Researcher: The target is a dynein light chain from Oligohymenophorea: MASNQQQKEDPKEQQQQYKTFMGARVLWPPECADDILEGAIRETQDALKKFEIAREGQKIAEHLKKYMDDHFDPYWHVFFGKNFGCQAVHNKNRFIYFYIEKTAFLMYQTQ

The starting binder is an antibody Fv: VH: EVQLVQSGAEVKKPGSSVKVSCKASGGTSSYGIVSWVRQAPGQGLEWMGAIDTWDDDTNYAQKFQGRVTITADESTSTAYMELSSLRSEDTAVYYCARQEHLFPGVTYWGQGTLVTVSS VL: NFMLTQPHSVSESPGKTVTISCTRSSGKFRILMLQWYQQRPGSAPTTVIYEGSKRPSGVPDRFSGSIDSSSNSASLTISGLKTEDEADYYCQSEEMFSPRLIFGGGTKLTVL

The two are predicted to dock like this:
Amino acid sequence: MASNQQQKEDPKEQQQQYKTFMGARVLWPPECADDILEGAIRETQDALKKFEIAREGQKIAEHLKKYMDDHFDPYWHVFFGKNFGCQAVHNKNRFIYFYIEKTAFLMYQTQ
Amino acid sequence: EVQLVQSGAEVKKPGSSVKVSCKASGGTSSYGIVSWVRQAPGQGLEWMGAIDTWDDDTNYAQKFQGRVTITADESTSTAYMELSSLRSEDTAVYYCARQEHLFPGVTYWGQGTLVTVSS
Amino acid sequence: NFMLTQPHSVSESPGKTVTISCTRSSGKFRILMLQWYQQRPGSAPTTVIYEGSKRPSGVPDRFSGSIDSSSNSASLTISGLKTEDEADYYCQSEEMFSPRLIFGGGTKLTVL
Repeated sequence: MASNQQQKEDPKEQQQQYKTFMGARVLWPPECADDILEGAIRETQDALKKFEIAREGQKIAEHLKKYMDDHFDPYWHVFFGKNFGCQAVHNKNRFIYFYIEKTAFLMYQTQ
Repeated sequence: EVQLVQSGAEVKKPGSSVKVSCKASGGTSSYGIVSWVRQAPGQGLEWMGAIDTWDDDTNYAQKFQGRVTITADESTSTAYMELSSLRSEDTAVYYCARQEHLFPGVTYWGQGTLVTVSS
Repeated sequence: NFMLTQPHSVSESPGKTVTISCTRSSGKFRILMLQWYQQRPGSAPTTVIYEGSKRPSGVPDRFSGSIDSSSNSASLTISGLKTEDEADYYCQSEEMFSPRLIFGGGTKLTVL
């Protein structure tokens, strides 16, 4: 699980770990500006229309990285999959983690 | 390409319940958010609640909390809205409205179901 | 929570252009969360504009949508007005992280 948040055993905190936006389940609270998060989710949905995730994952990753770098300044890093861990240093307010159905998408910006 | 077909019109007595179905066909994803929206005669559109068919997470408008139950059956691609304790002011056309998870954007509307509540 | 305000009615002659406004009471419109629906008498709503300015297949290009950030308002513009355009028009938006659909009160378009 990729997360910058410290977890606690509080059922209310567990119930509010994710909130839905445009059909994506977004890690709550998001550590990303709203416009950037919105763009990332929309472009991910567009990429999933264009490419088949099971066979064309690298094309999806390349597309998303190019989009994020072009629209929100470099350097973005893009990961997605069913089950992974992550620990990263990233720019403040530039960490994105959401699910579309069963697939987790992780994006963050570095210098 | 997504088509939504709703169950037929119903006439109900005050105090009873109604359950309206909404069957989806077409589209490229089996999951989406299905909202229920009603329209009383001569009035505007009023959101009642929604279900995310991925995890069956439901949200209801405060006005209907406790009287409305929204469910879905993914094996039949059908969503349901049940409204209980009907009153005459519940007379309306009830619409389902669907947005797919992978291809949100265009909202698809059912044809509507007239529910008439009369003594 | 916010409200969407539309004029109650507008009218215009065939061949002319009409603009229907939709003003959001608080917070900014998000272009991806702004839709316009057409509802002809006795019929279900249909989407004529989604994501602020995009047209579904089959909607003529004389329908257009825009957002004015300075006034926090959206507009549906119908050029080359036809009698078949006579309908009620609703704008709809959402808050981020909420599944609630928020509708404007609707605008009755009369084509004289």

Where do they meet?

Modeller: All structures and binding outcomes here are predictions from a modelled interface, not measurements. HC and LC mark the antibody's heavy and light chains, each numbered sequentially.

The LC loops cover target Phe21, Trp28 and Leu37 and an acidic helical patch of Asp34, Asp35 and Glu38. The HC loops meet target Met22 and Arg25, helix residues Gln45, Leu48 and Lys49, and loop residues Glu101 and Lys102.

Researcher: LC Leu32, in CDR-L1, rests against target Met22, Glu38 and Arg42. Which way does LC L32W shift predicted affinity?

Modeller: Neither way; it is likely unchanged. Tryptophan touches the same residues, so the extra bulk seems tolerated. Elsewhere, HC Asp55 loses its salt bridge to target Arg25. The start remains the parent sequence, the best design so far.

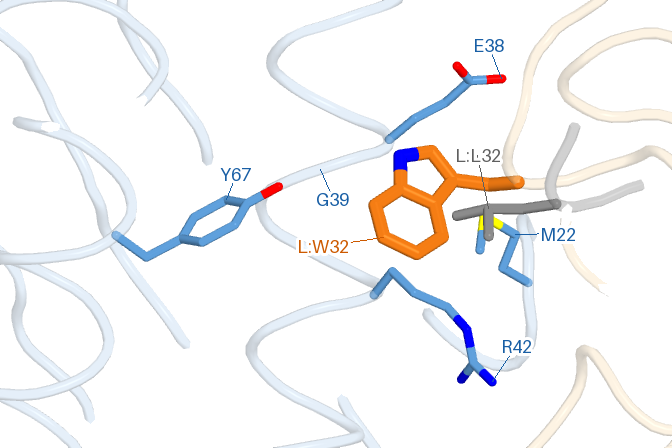
LC L32W near target Met22, Glu38 and Arg42, with the old side chain gray, the new one orange and target residues blue. In every panel, a dashed line is a polar contact in that particular model; only those that persist from model to model count as bonds in the text.

Researcher: LC Arg30, in CDR-L1, forms salt bridges with the acidic patch. LC Phe97, in CDR-L3, nestles among target Lys19, Phe21, Val26, Trp28, Pro30 and Leu37. Does LC R30K + LC F97L improve binding?

Modeller: No, predicted binding worsens, and the candidate has no reliable pose. Lysine may bridge carboxylates less broadly, or leucine may underfill the hydrophobic site; the effects cannot be separated.

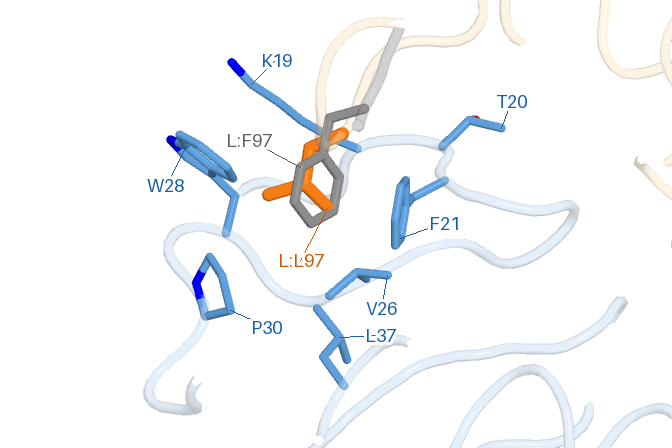
LC F97L among target Phe21, Trp28, Pro30 and Leu37.

Researcher: HC Ile33, in CDR-H1, grazes target Thr20, while LC Ser98, in CDR-L3, has no consistent partner. HC I33Y + LC S98L: good idea or bad?

Modeller: Neither, really. Predicted binding holds steady, and the parent sequence stays. Tyrosine settles against target Thr20, while leucine finds no lasting contact. Gains and losses elsewhere in the HC loops may cancel out.

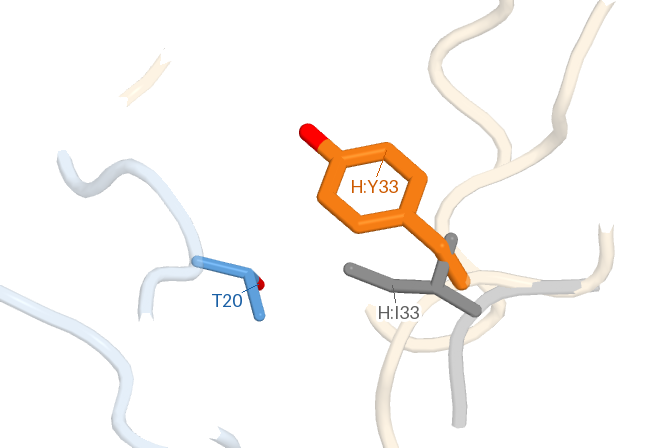
HC I33Y beside target Thr20, with the old binder laid onto the new pose.

Researcher: LC R30H replaces the arginine facing the acidic patch. What is the predicted consequence for binding?

Modeller: Decline. No dependable pose emerges. Histidine is shorter and mostly neutral, so it probably cannot maintain the salt bridges.

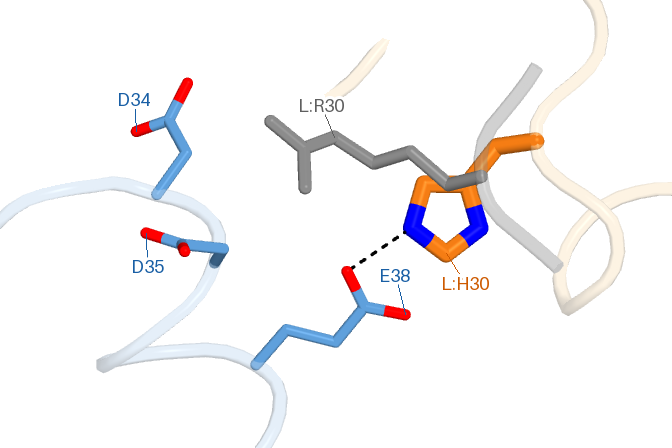
LC R30H facing target Asp34, Asp35 and Glu38.

Researcher: HC Tyr31, in CDR-H1, leans on target Glu101, and LC Ser98 lacks a steady contact. Is the binder improved by HC Y31M + LC S98T?

Modeller: It appears not; predicted binding worsens sharply, and the pose is uncertain. Losing the aromatic ring is a plausible cause, but this candidate isolates neither substitution.

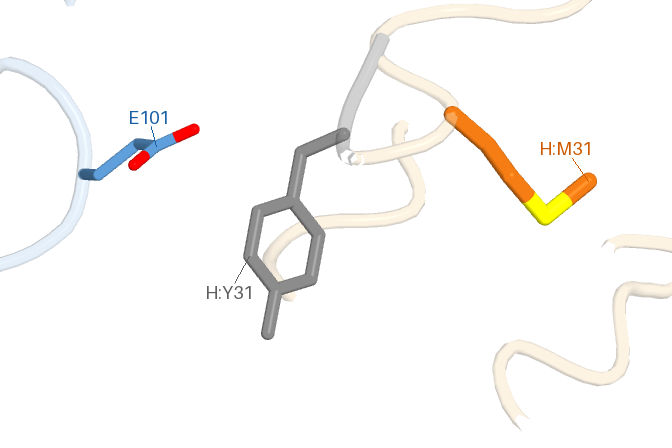
HC Y31M near target Glu101, overlaid on the earlier design's pose.

Researcher: LC R30Y puts a ring in place of the salt-bridging arginine. Where does it stand relative to the parent sequence?

Modeller: Far behind in predicted binding, with no trustworthy placement. Tyrosine can donate a hydrogen bond, but this acidic patch seems to need positive charge.

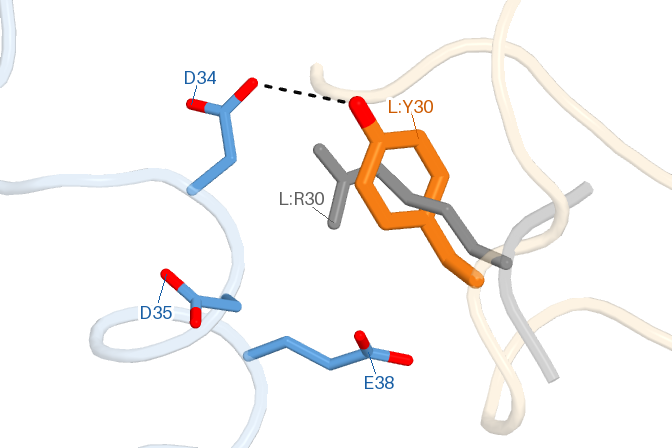
LC R30Y beside target Asp34, Asp35 and Glu38.

Researcher: HC G105N + LC R30L changes that arginine along with a CDR-H3 glycine that has no stable target contact. Predict the direction of affinity.

Modeller: Downward; it likely drops steeply, and the pose is unresolved. Leucine cannot form salt bridges, which fits the other LC Arg30 results, though replacing glycine may also strain CDR-H3.

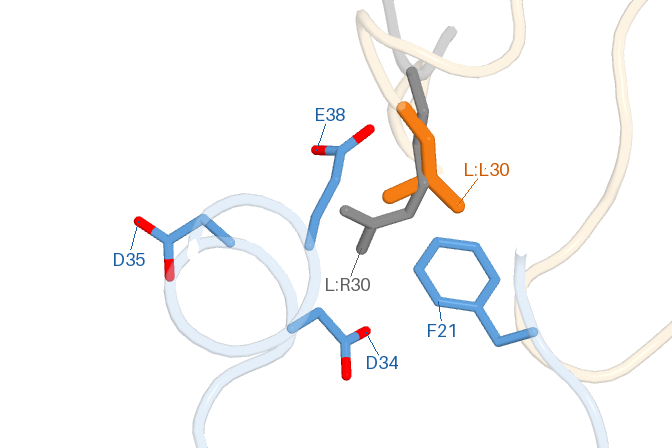
LC R30L near target Phe21, Asp34, Asp35 and Glu38.

Researcher: HC Leu102, in CDR-H3, lies against target Leu48. Does HC L102N improve binding?

Modeller: No, it makes predicted binding much worse, leaving no clear pose. Asparagine is similar in size but polar, so it probably forfeits the hydrophobic contact between the leucines.

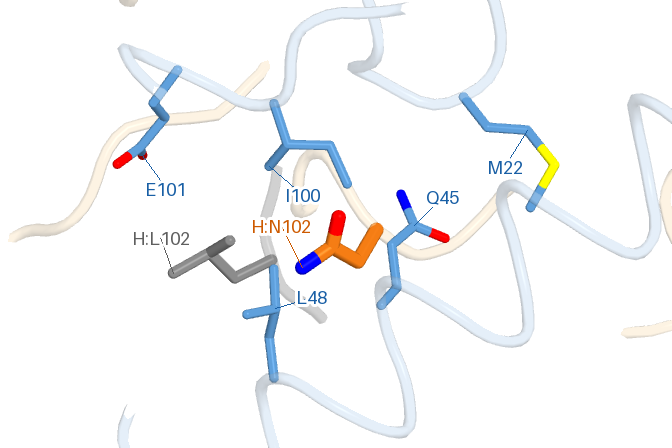
HC L102N near target Gln45, Leu48 and Ile100, overlaid on the earlier design's pose.

Researcher: HC L102H, at that same contact with target Leu48: good idea or bad?

Modeller: Bad idea; predicted binding drops sharply, again without a reliable pose. A polar ring fares as poorly as an amide, suggesting that the position needs a nonpolar side chain.

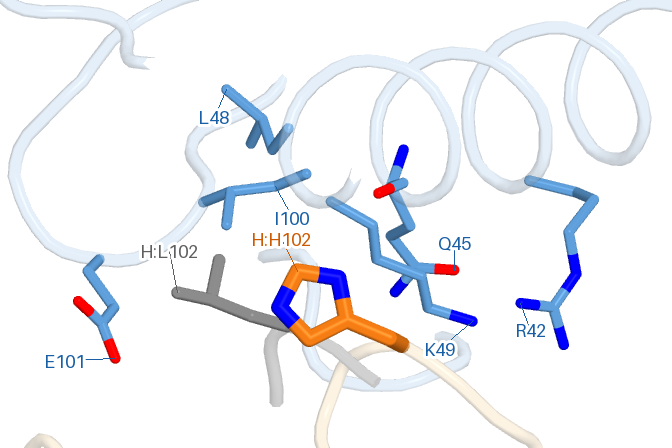
HC L102H near target Gln45, Leu48 and Lys49, overlaid on the earlier design's pose.

Researcher: HC Pro104, also in CDR-H3, sits against target Met22 and Gln45. What verdict describes the predicted effect of HC P104D?

Modeller: Decline. It is a large one, and the binder's placement is uncertain. Aspartate would put charge beside the target's methionine while removing proline's backbone constraint; either could be costly.

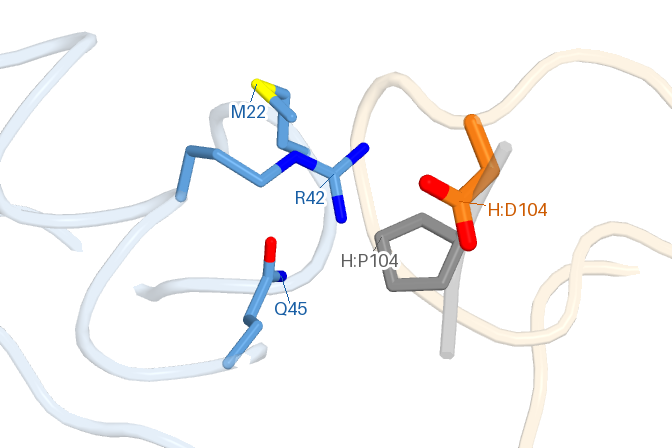
HC P104D near target Met22, Arg42 and Gln45, overlaid on the earlier design's pose.

Researcher: Is the binder improved by HC P104G, which removes the ring touching target Met22 and Gln45?

Modeller: It appears not; modelled binding worsens greatly, with no settled pose. Glycine adds no charge, so the likely problem shared with aspartate is the loss of proline's packing and rigidity.

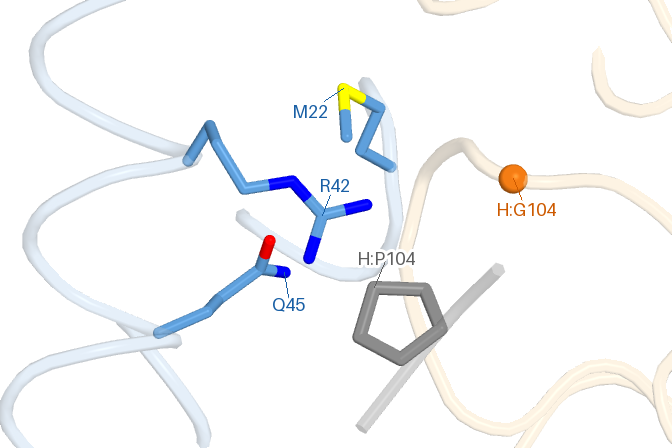
HC P104G near target Met22, Arg42 and Gln45, overlaid on the earlier design's pose.

Researcher: HC Trp54, in CDR-H2, touches target Glu101 and Lys102. LC Met96, in CDR-L3, touches target Phe21 and Asp34. Where does HC W54F + LC M96R stand?

Modeller: Ahead in predicted binding, so it becomes the parent sequence. Both positions keep their partners. Phenylalanine also reaches target Arg25, and arginine forms salt bridges with target Asp34 and Glu38. However, LC Arg30 loses its bridge to that aspartate, and LC Leu32 its contact with that glutamate. Either substitution could account for the gain.

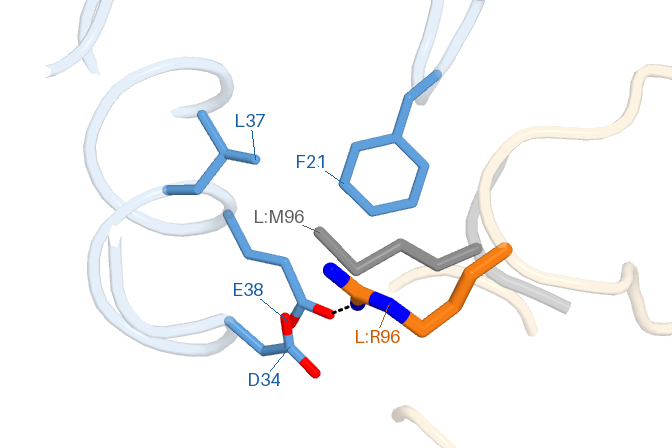
LC M96R among target Phe21, Asp34, Leu37 and Glu38.

Researcher: HC Y31W enlarges the ring resting on target Glu101. Which way does affinity move?

Modeller: Downward; it likely falls a long way. Yet tryptophan keeps that contact and adds target Lys102, while HC Ile33 settles against target Thr20. The contacts do not explain this loss.

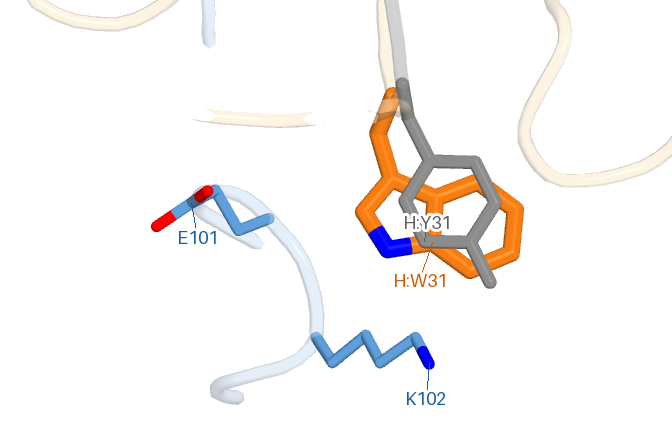
HC Y31W beside target Glu101 and Lys102, with the old binder laid onto the new pose.

Researcher: HC P104G + LC R96M replaces the proline on target Met22 and Gln45 and the arginine bridging target Asp34 and Glu38. Does it improve binding?

Modeller: No, predicted binding is far worse, and no credible pose emerges. Glycine is the likelier cause, given its earlier effect alone.

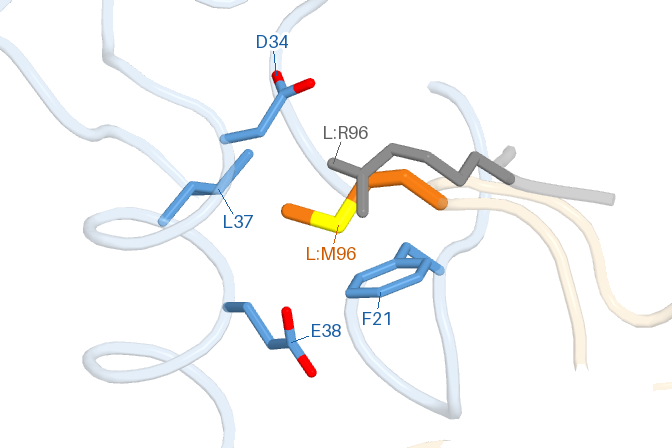
LC R96M near target Phe21, Asp34, Leu37 and Glu38.

Researcher: LC R96M alone, giving up those salt bridges: good idea or bad?

Modeller: Good idea; predicted affinity rises, and this candidate becomes the parent sequence. Methionine lies against target Phe21 and Asp34, and LC Leu32 regains target Glu38. Arginine's bridges may not have repaid the cost of partly burying its charge. Only HC W54F now differs from the start, so it earns the credit for the earlier gain, perhaps because the smaller ring fits better beside target Arg25.

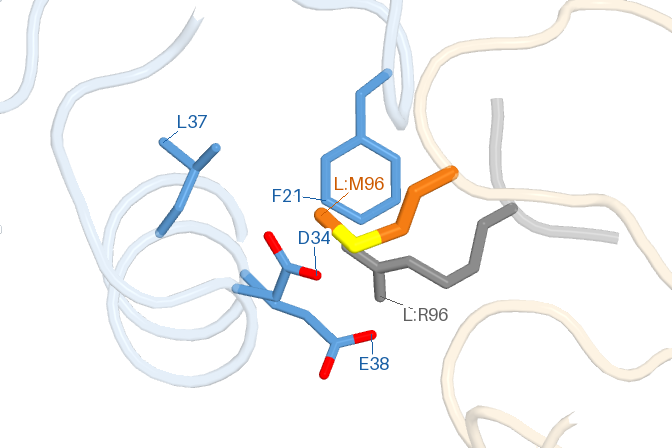
LC R96M among target Phe21, Asp34, Leu37 and Glu38.

Researcher: LC Phe97 occupies the hydrophobic site around target Phe21, Val26, Trp28 and Leu37. What is predicted for LC F97Y?

Modeller: Improvement. The substitution joins HC W54F in the parent sequence. Tyrosine loses target Val26 but keeps the other contacts and hydrogen-bonds to target Asp34. LC Ser98 gains a backbone-to-backbone hydrogen bond with target Thr20, which LC Pro99 now touches. The hydroxyl probably anchors the ring at the site's polar edge, helping seat the loop.

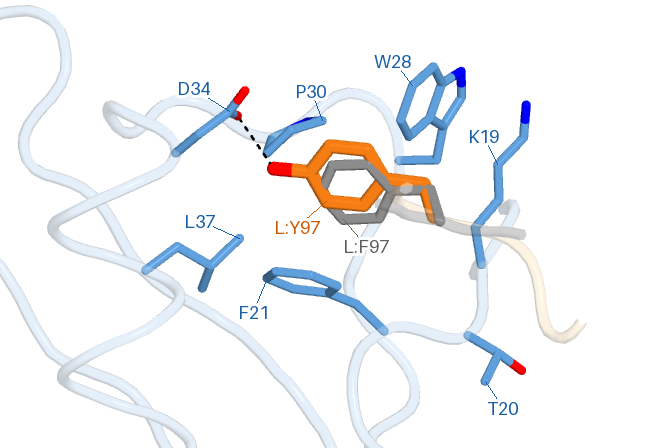
LC F97Y among target Thr20, Phe21, Trp28, Asp34 and Leu37.

Researcher: Is this binder improved by HC Y31M alone, replacing the tyrosine on target Glu101?

Modeller: It appears not; predicted binding worsens sharply. Methionine makes no lasting contact, HC His101 loses a hydrogen bond to target Glu101, and LC Lys28 loses a salt bridge to target Asp35. With tryptophan also disfavored, tyrosine's particular shape or hydroxyl seems to matter.

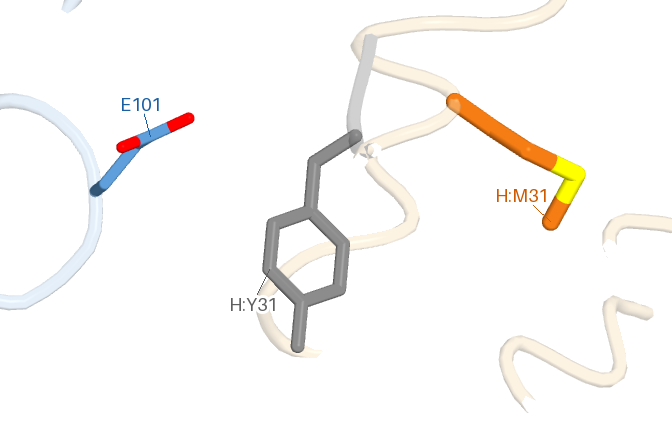
HC Y31M beside target Glu101.

Researcher: Which candidate is best overall?

Modeller: HC W54F + LC F97Y, which has a confidently modelled interface and is predicted to bind far better than the start: VH: EVQLVQSGAEVKKPGSSVKVSCKASGGTSSYGIVSWVRQAPGQGLEWMGAIDTFDDDTNYAQKFQGRVTITADESTSTAYMELSSLRSEDTAVYYCARQEHLFPGVTYWGQGTLVTVSS VL: NFMLTQPHSVSESPGKTVTISCTRSSGKFRILMLQWYQQRPGSAPTTVIYEGSKRPSGVPDRFSGSIDSSSNSASLTISGLKTEDEADYYCQSEEMYSPRLIFGGGTKLTVL

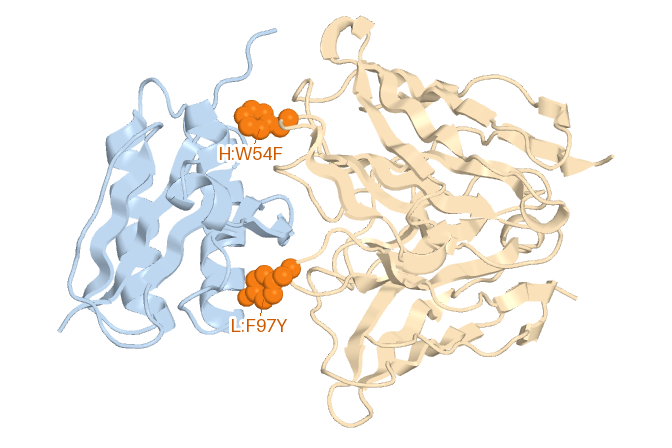
The final complex, target pale blue and binder pale orange, with HC W54F and LC F97Y as orange spheres.

Researcher: What does this target want from a binder?

Modeller: The predictions favor LC Arg30 for positive charge at the acidic patch, uncharged LC Met96 against target Phe21, and LC Tyr97 to fill the hydrophobic site while hydrogen-bonding to target Asp34. They favor HC Tyr31 and HC Phe54 over tryptophans around target Glu101, nonpolar HC Leu102 on target Leu48, and rigid HC Pro104 on target Met22 and Gln45.

They argue against neutral replacements for LC Arg30, polar ones for HC Leu102, and giving up HC Pro104 or HC Tyr31. Extra bulk or salt bridges do not by themselves ensure better predicted binding.